Side-chain substitutions in an antibody Fv against a sulfur carrier protein

The target, a sulfur carrier protein: MTQHVVYVNGEARPLREETVAELLQSIGLPPEKPGIAVAVNAEIVPREAWRTHRLNPNDRVEIVQAVAGG

The starting Fv, with heavy (H:) and light (L:) chains each numbered sequentially: VH: QVQLVQSGAEVKKPGASVKVSCKASGYTSPIFIMNWMRQAPGQGLEWMGWINNAADETTYADKFQGRVTFTLDTSISTAYMELSRLRSDDTAVYYCARMDNVGGHEVIDKWGQGTLVTVSS VL: DVVMTQSPLSLPVTLGQPASISCRSSQSLLYSNGKNYLHWYLQKPGQSPQLLIYLASNRFWGVPDRFSGSGSGTDFTLKISRVEAEDVGVYYCMQQLQDPLTFGQGTKLEIK

Folding the sequences together gives this model.
């Protein structure tokens, strides 16, 4: 019944029961890779919180990388 | 409108330090990934490193490791580059440049106006 | 480090004529997502660099369509189909595949 989504860099994706770390993994970004920055609803989520920060419906996630190859 | 405004020109003696500021305005994202470059007179561009406010990470080019420090004051949207133990070949225009999302990719597109640092005895 | 080599370093051009600038990297800039992490910048006299072409071939917003980029892997080219007076400046290629980010030496375009 759920049509919940999150927005990653402006694009809607199906919301799973997932943390920021799990979202990153699902899009091919290992959470341990250096040079990744994440904000949720315009608030920075520090790396130490990625494994515990759960995503909610309609969250707006911004993900930025400094280099492609790391 | 999006802007990066840098502090004014500086004249320093060898052995001193300089701290250049770069204030960002007009951005809606809380994430700062700020690159620093320099350009010696009549020369090409050289990357010095970047600072990422969200992951508390910095990367310094090997050439500057141990002499350069990047810091941020997120309360005023300002990045700083401090270069210590200056020598005459550090004379250059120093640029901050922020990554922006361009076509779904992070690309350096906006540069500050540059800060001339002159190191002379 | 990825070494970026531009040629020519000096490029005098007659107004209205085409210009071509080569950029070669010491290793492939093609990432596993199929994109080449090579960008082109123009630094007009007395100005900060401005983005022209990103990811080898995409024109940045507001860049005239007389500018085009091509190439893949280690060899890249920037072309200007008809040079105008406002195109004067130094052109740099830059790679963003891995740190340290590196630039070519620059190509100074001037009207002869």
């Amino acid at each position: 019944m759920t049509q919940h989504v999150v927005y990653v860099n402006g694009e809607a994706r199906p919301l799973r029961e997932e943390t920021v770390a799990e979202l990153l993994q699902s899009i091919g970004l290992p959470p341990e890779k250096p040079g990744i920055a994440v904000a949720v609803n315009a608030e920075i989520v520090p790396r130490e919180a990625w494994r515990t920060h759960r995503l909610n419906p309609n969250d707006r996630v911004e993900i930025v990388q400094a280099v492609a190859g790391g | 409108q999006v802007q990066l405004v840098q502090s004014g020109a500086e004249v320093k003696k060898p052995g001193a330090s300089v701290k250049v500021s770069c204030k960002a305005s007009g951005y809606t994202s809380p994430i700062f990934i700020m690159n620093w470059m320099r350009q010696a007179p009549g020369q090409g561009l050289e990357w010095m490193g970047w600072i990422n406010n969200a992951a508390d990470e910095t990367t310094y080019a090997d050439k500057f490791q141990g002499r350069v420090t990047f810091t941020l004051d997120t309360s005023i949207s300002t990045a700083y580059m401090e270069l210590s133990r200056l020598r005459s070949d550090d004379t250059a225009v120093y640029y901050c440049a922020r990554m922006d999302n361009v076509g779904g990719h992070e690309v350096i597109d906006k540069w500050g106006q540059g800060t001339l640092v002159t190191v002379s005895s | 480090d990825v070494v970026m080599t531009q040629s020519p370093l000096s490029l005098p051009v007659t107004l209205g004529q085409p210009a071509s600038i080569s950029c070669r990297s010491s290793q492939s800039l093609l990432y596993s997502n199929g994109k080449n992490y090579l960008h082109w910048y123009l630094q007009k006299p007395g100005q900060s660099p401005q983005l022209l072409i990103y990811l080898a071939s995409n024109r940045f917003w507001g860049v005239p369509d007389r500018f085009s980029g091509s190439g893949s892997g280690t060899d890249f080219t920037l072309k200007i189909s008809r040079v105008e007076a406002e195109d004067v400046g130094v052109y740099y290629c830059m790679q963003q595949l891995q740190d340290p980010l590196t630039f070519g030496q620059g190509t100074k375009l001037e009207i002869k």

All structures and effects on binding described here were predicted by computation, and none was measured.

Step 1. Predicted binding deteriorated when H:Ser29 was changed to His. The serine, in CDR-H1, had made a hydrogen bond to target Glu62. With histidine there, the complex could not be modelled reliably, so I can only suggest that the ring was too bulky to stand in for a small hydroxyl. The starting design remained the running best.

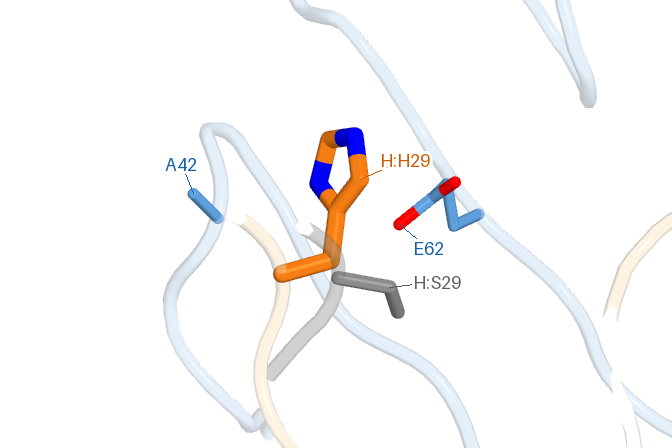
H:Ser29 to His beside target Ala42 and Glu62, with the old side chain in gray, the new one in orange and the target's residues in blue. Dashes in these pictures mark polar contacts in a single prediction; only those that persist from model to model count as bonds in the text.

Step 2. With H:Ile31 changed to His, modelled affinity went down. This CDR-H1 isoleucine had lain across target Ala37, Val38, Ala39, Glu62 and Val64, a largely nonpolar surface formed mostly by strands. The variant gave no trustworthy binding geometry, but a flat, polar imidazole was probably a poor match for that patch. Isoleucine stayed.

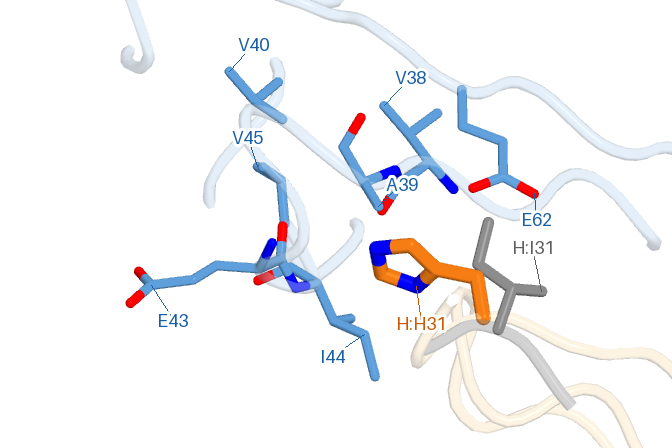
H:Ile31 to His, laid onto the earlier design's pose, near target Val38, Ala39, Ile44 and Glu62.

Step 3. As far as predicted binding went, H:Ala55 to Asp was highly beneficial. The alanine, in CDR-H2, had made no consistent contact with the target, whereas the aspartate formed a salt bridge with Arg47, on a target helix. H:Glu57 had already been paired with that arginine, and a guanidinium group can engage more than one carboxylate, so the added charge pairing was the likely source of the gain. This variant became the running best.

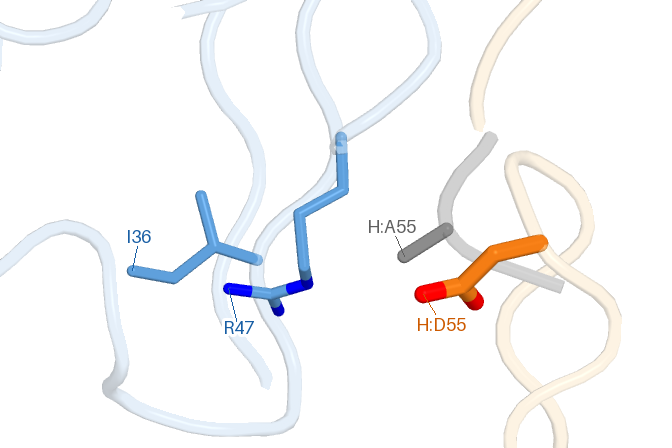
H:Ala55 to Asp, shown with target Ile36 and Arg47.

Step 4. If I had to sum up the computed effect of L:Leu97 to Tyr in a word, it would be neutral. Both versions of this CDR-L3 residue made a main-chain hydrogen bond to the backbone of target Gly69, an interaction that needs no particular side chain. The tyrosine also rested against that glycine, to no evident benefit, and leucine was retained.

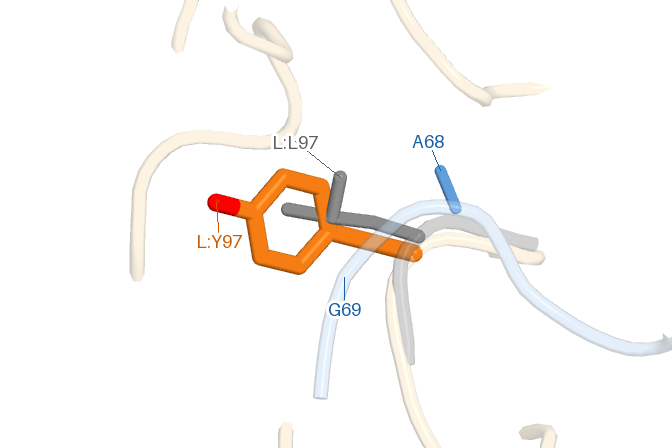
L:Leu97 to Tyr next to target Ala68 and Gly69.

Step 5. The H:Ala54 to Phe substitution severely compromised predicted affinity. In CDR-H2, the alanine had sat against target Ala37, an arrangement that suggested a close approach of the two chains. A phenyl ring probably had no room there, although the variant's placement was too uncertain to show a clash. The running best was unchanged.

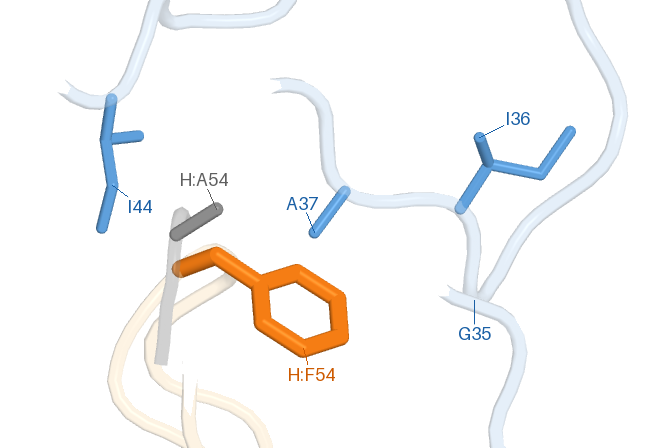
H:Ala54 to Phe with target Gly35, Ile36, Ala37 and Ile44.

Step 6. Next came H:Ile31 to Val, and this Fv was predicted to bind more weakly than the running best. Valine kept the contacts with target Ala37, Val38, Ala39, Glu62 and Val64, but missed target Ile44 and Ile63, which isoleucine reached in the running best. Both side chains are nonpolar and β-branched, so the cost seemed to come from being a carbon short and covering less of the patch. Isoleucine was kept.

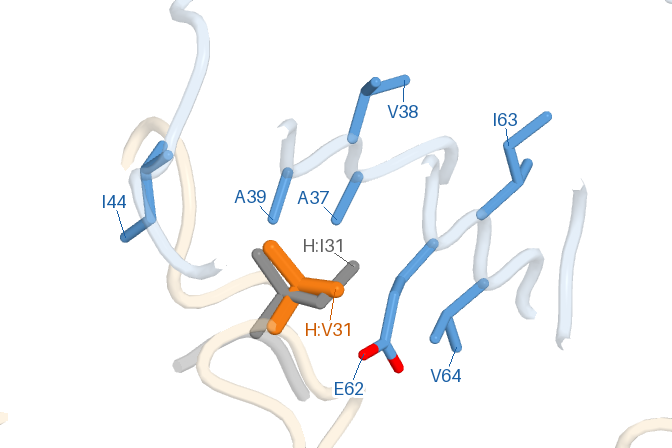
H:Ile31 to Val among target Ala37, Ala39, Ile44, Ile63 and Val64.

Step 7. Modelled binding improved after H:Met99 was changed to Ile. The methionine, in CDR-H3, had touched target Ala66, and the isoleucine held that contact while adding target Val64. A branched, less flexible side chain plausibly fitted these small aliphatic residues more snugly. H:Ile99 was carried forward alongside H:Asp55.

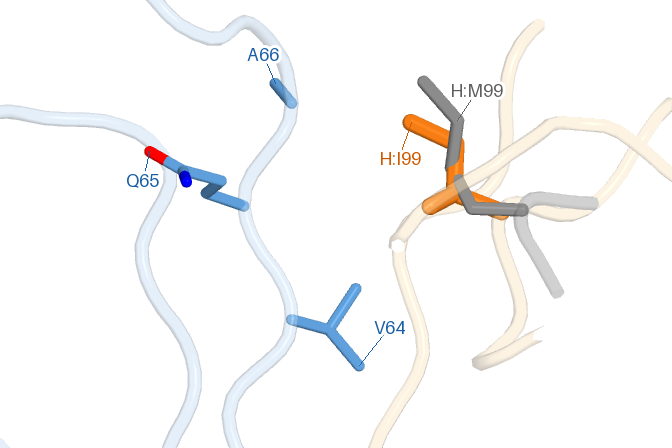
H:Met99 to Ile beside target Val64, Gln65 and Ala66.

Step 8. On changing L:Tyr37 to Leu, computed affinity fell. Tyrosine and leucine each leaned on target Ala68 from this CDR-L1 position, so the contacts alone did not explain the difference. The ring may have offered a broader shelf for the target's C-terminal tail, but that is conjecture. The tyrosine remained.

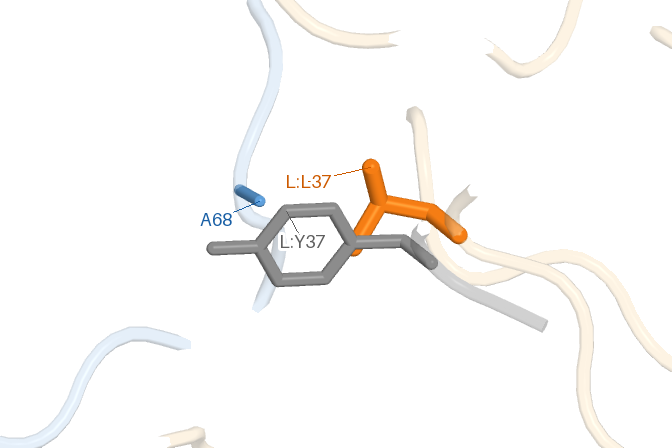
L:Tyr37 to Leu, shown with target Ala68.

Step 9. For predicted binding, H:Glu57 to Trp was strongly detrimental. The CDR-H2 glutamate had lain against target Pro34, hydrogen-bonded to the backbone of target Gly35 and formed a salt bridge with target Arg47. Tryptophan touched the proline and the arginine but made neither polar interaction. Elsewhere, H:Trp50 gained contact with target Val67 and H:Ala54 with target Ile44, and H:Glu106 found a hydrogen bond to the backbone of target Gln65. Meanwhile H:Pro30, H:Ile31 and H:Ile33 parted from target Ala39, Ile63 and Gly35, respectively. The new contacts apparently could not make up for the missing carboxylate, and the substitution was dropped.

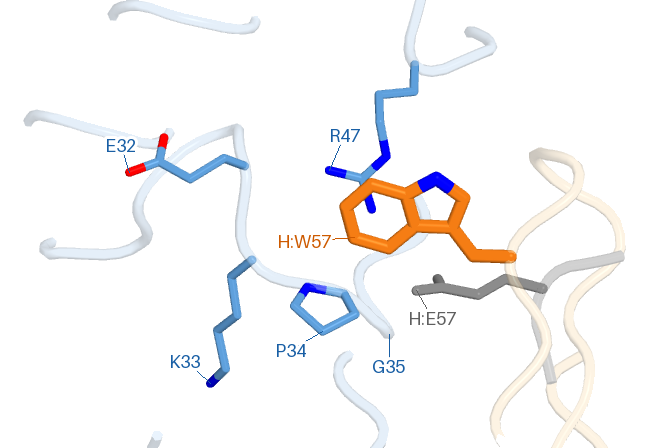
H:Glu57 to Trp near target Pro34, Gly35 and Arg47.

Step 10. In a word, the prediction for H:Ala54 to Ser was neutral. Serine sat against target Ala37 just as alanine had. Taken with the phenylalanine result, this suggested that size mattered more here than a modest change in polarity. The running best kept its alanine.

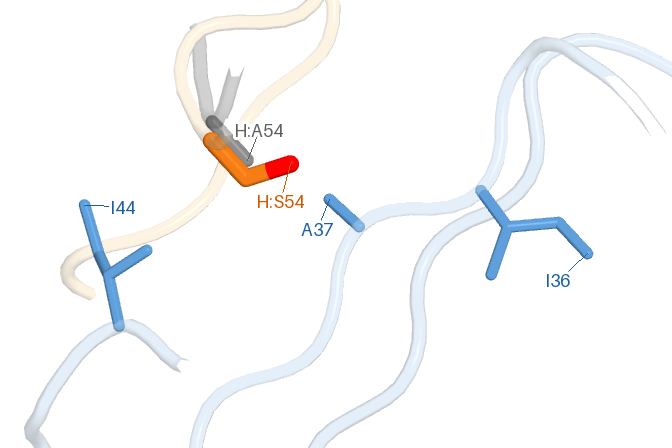
H:Ala54 to Ser with target Ile36, Ala37 and Ile44.

Step 11. The L:Tyr31 to Glu substitution left expected affinity about where it was. This CDR-L1 tyrosine had hydrogen-bonded to the backbone of target Ala68 and lain along both that residue and target Gly69, whereas the glutamate only grazed them. The contacts did not reveal why this loss cost so little. Perhaps the glycine-rich end of the target was too mobile for them to be worth much. Tyrosine stayed in place.

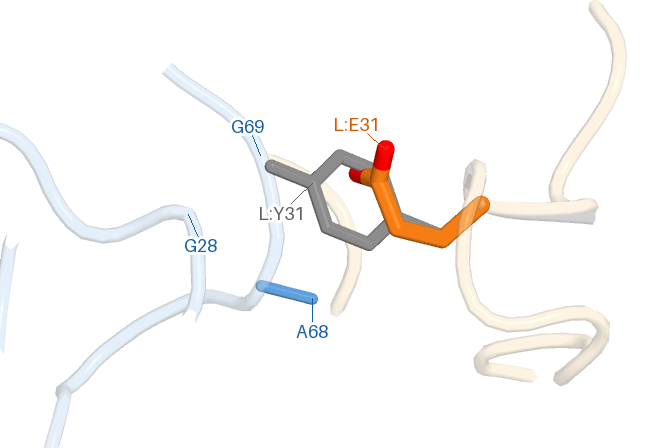
L:Tyr31 to Glu, shown with target Gly28, Ala68 and Gly69.

Step 12. When H:Asn52 to Asp was evaluated, the Fv was predicted to bind far more weakly than the running best. The CDR-H2 asparagine had made a hydrogen bond to the backbone of target Ile36, and no dependable model of the complex emerged with aspartate. The two side chains are nearly the same shape, but aspartate is charged and lacks the amide NH2. If the asparagine was donating to a backbone carbonyl, the swap would have turned an attraction into a repulsion. Asparagine was retained.

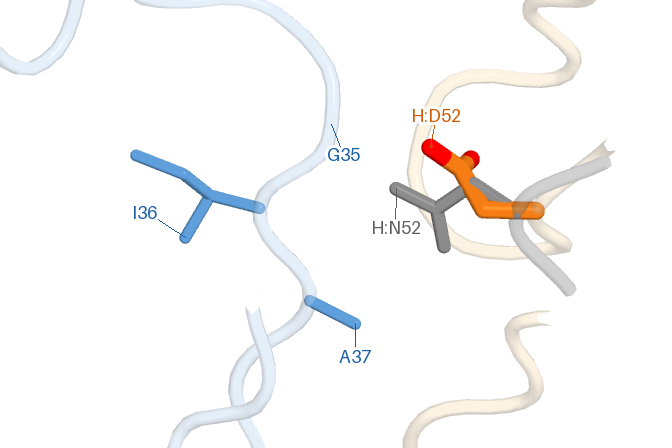
H:Asn52 to Asp, superimposed on the earlier design's pose, beside target Gly35, Ile36 and Ala37.

Step 13. Computed binding deteriorated sharply after H:Asn52 was changed to Arg. The arginine preserved the hydrogen bond to the backbone of target Ile36 and also lay against that residue, but it brought a positive charge close to target Arg47. The salt bridge from H:Asp55 to that arginine disappeared, as did the contacts of H:Ile33 with target Gly35 and H:Ala54 with target Ala37. Together with the aspartate result, this pointed to a need for a compact, uncharged hydrogen-bonding group. The running best stood.

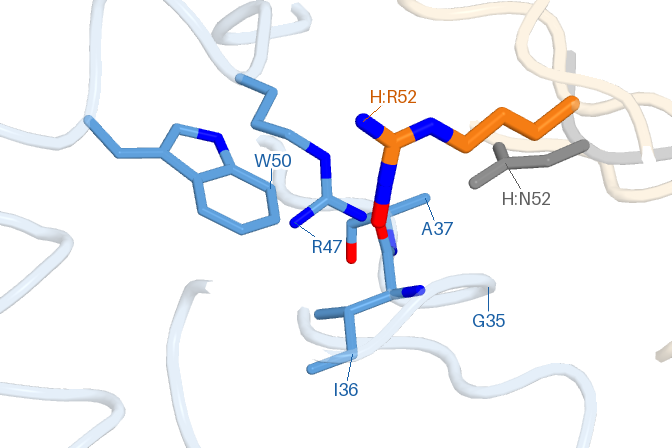
H:Asn52 to Arg among target Gly35, Ile36, Ala37, Arg47 and Trp50.

Step 14. With H:Phe32 changed to Tyr, predicted affinity went up. The phenylalanine had had no persistent contact with the target, yet the tyrosine spread over target Ala37, Ala39, Ile44, Glu62 and Val64, much of the surface that H:Ile31 had covered. H:Ile31 gave up target Ala37 and Val38, and H:Ser29 lost its hydrogen bond to target Glu62. In return, H:Pro30 and H:Asn53 reached target Ile44, and H:Ile33 reached target Ala37. I read this as a rearrangement of CDR-H1 that put a broad ring on the nonpolar patch, though the contacts did not show why an added hydroxyl should prompt it. H:Tyr32 joined the running best.

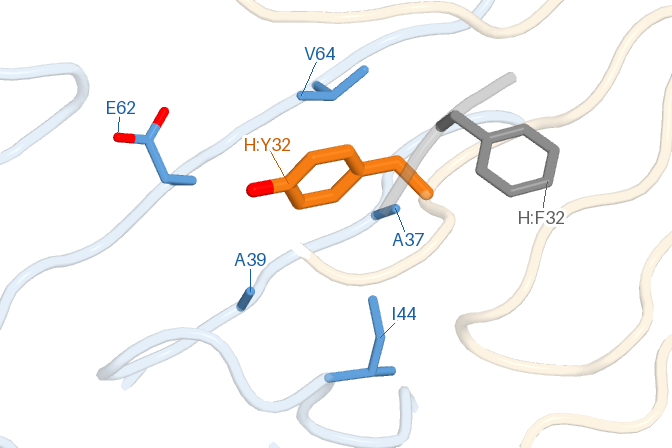
H:Phe32 to Tyr with target Ala37, Ala39, Ile44, Glu62 and Val64.

Step 15. In terms of modelled binding, H:Ile31 to Leu was very detrimental. In the running best, the isoleucine only brushed target Ile44. Leucine settled onto target Ala37, Val38, Ala39, Ile44, Glu62 and Val64, while H:Ser29 recovered its hydrogen bond to target Glu62 and H:Glu106 met target Val64. However, H:Tyr32 lost target Ala37 and Ala39, and H:Pro30 lost target Ile44. H:Leu31 and H:Tyr32 seemed to compete for one patch, so that a better-connected leucine came at the expense of the loop as a whole. The substitution was not kept.

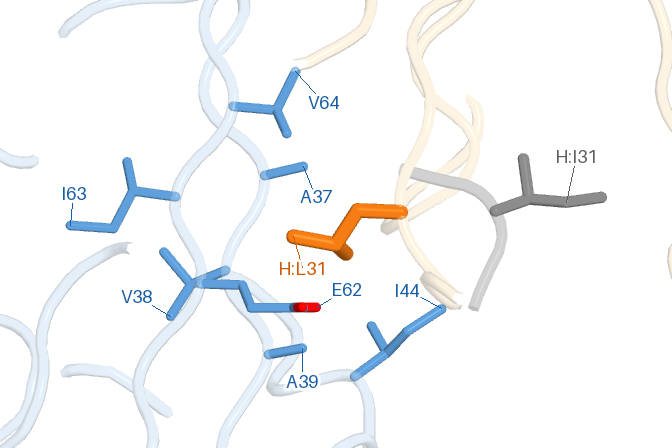
H:Ile31 to Leu near target Ala37, Val38, Ala39, Ile44, Glu62 and Val64.

The best design overall was the one from step 14, combining H:Ala55 to Asp, H:Met99 to Ile and H:Phe32 to Tyr. It was predicted to bind far better than the starting Fv, and its interface was modelled with confidence.

Its sequence: VH: QVQLVQSGAEVKKPGASVKVSCKASGYTSPIYIMNWMRQAPGQGLEWMGWINNADDETTYADKFQGRVTFTLDTSISTAYMELSRLRSDDTAVYYCARIDNVGGHEVIDKWGQGTLVTVSS VL: DVVMTQSPLSLPVTLGQPASISCRSSQSLLYSNGKNYLHWYLQKPGQSPQLLIYLASNRFWGVPDRFSGSGSGTDFTLKISRVEAEDVGVYYCMQQLQDPLTFGQGTKLEIK

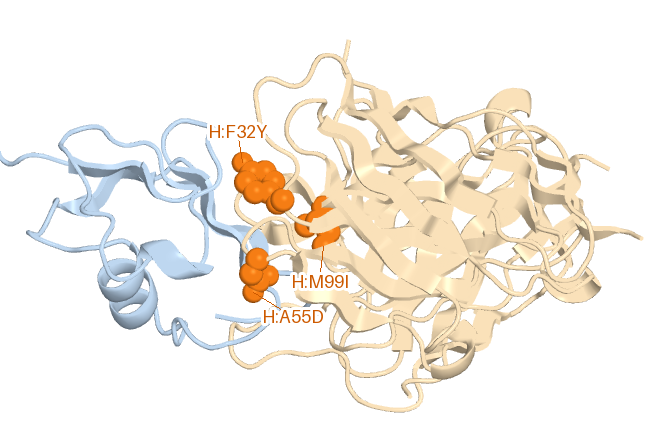
The whole final complex, with the target in pale blue, the Fv in pale orange and the substituted H:Tyr32, H:Asp55 and H:Ile99 as orange spheres.

Against this target, the predictions most clearly favored a CDR-H2 matched in charge and size. That meant carboxylates at H:55 and H:57 to pair with target Arg47, a neutral amide at H:52 for the backbone of target Ile36, and a small residue, Ala or Ser, at H:54 against target Ala37. Either charged replacement at H:52, a bulky ring at H:54 and tryptophan in place of the acid at H:57 each carried a large predicted cost.

On the nonpolar surface around target Ala37, Ala39, Ile44 and Val64, the models favored tyrosine at H:32, flanked by H:Pro30 and H:Ile33, with a branched aliphatic residue at H:99 covering target Val64 and Ala66. Isoleucine remained the preferred residue at H:31, where it outdid valine and histidine while it lay on the patch, and outdid leucine once H:Tyr32 had moved in. Histidine at H:29 was also disfavored.

The light chain held the target's tail, with L:Gln96 hydrogen-bonding to the backbone of target Ala66 and Ala68. Tyrosine was preferred to leucine at L:37, while L:31 and L:97 each tolerated the one substitution tried. Overall, the predictions favored keeping the acids around target Arg47 and the tyrosine on the nonpolar patch, and avoiding neighbors that gained contacts by disturbing either.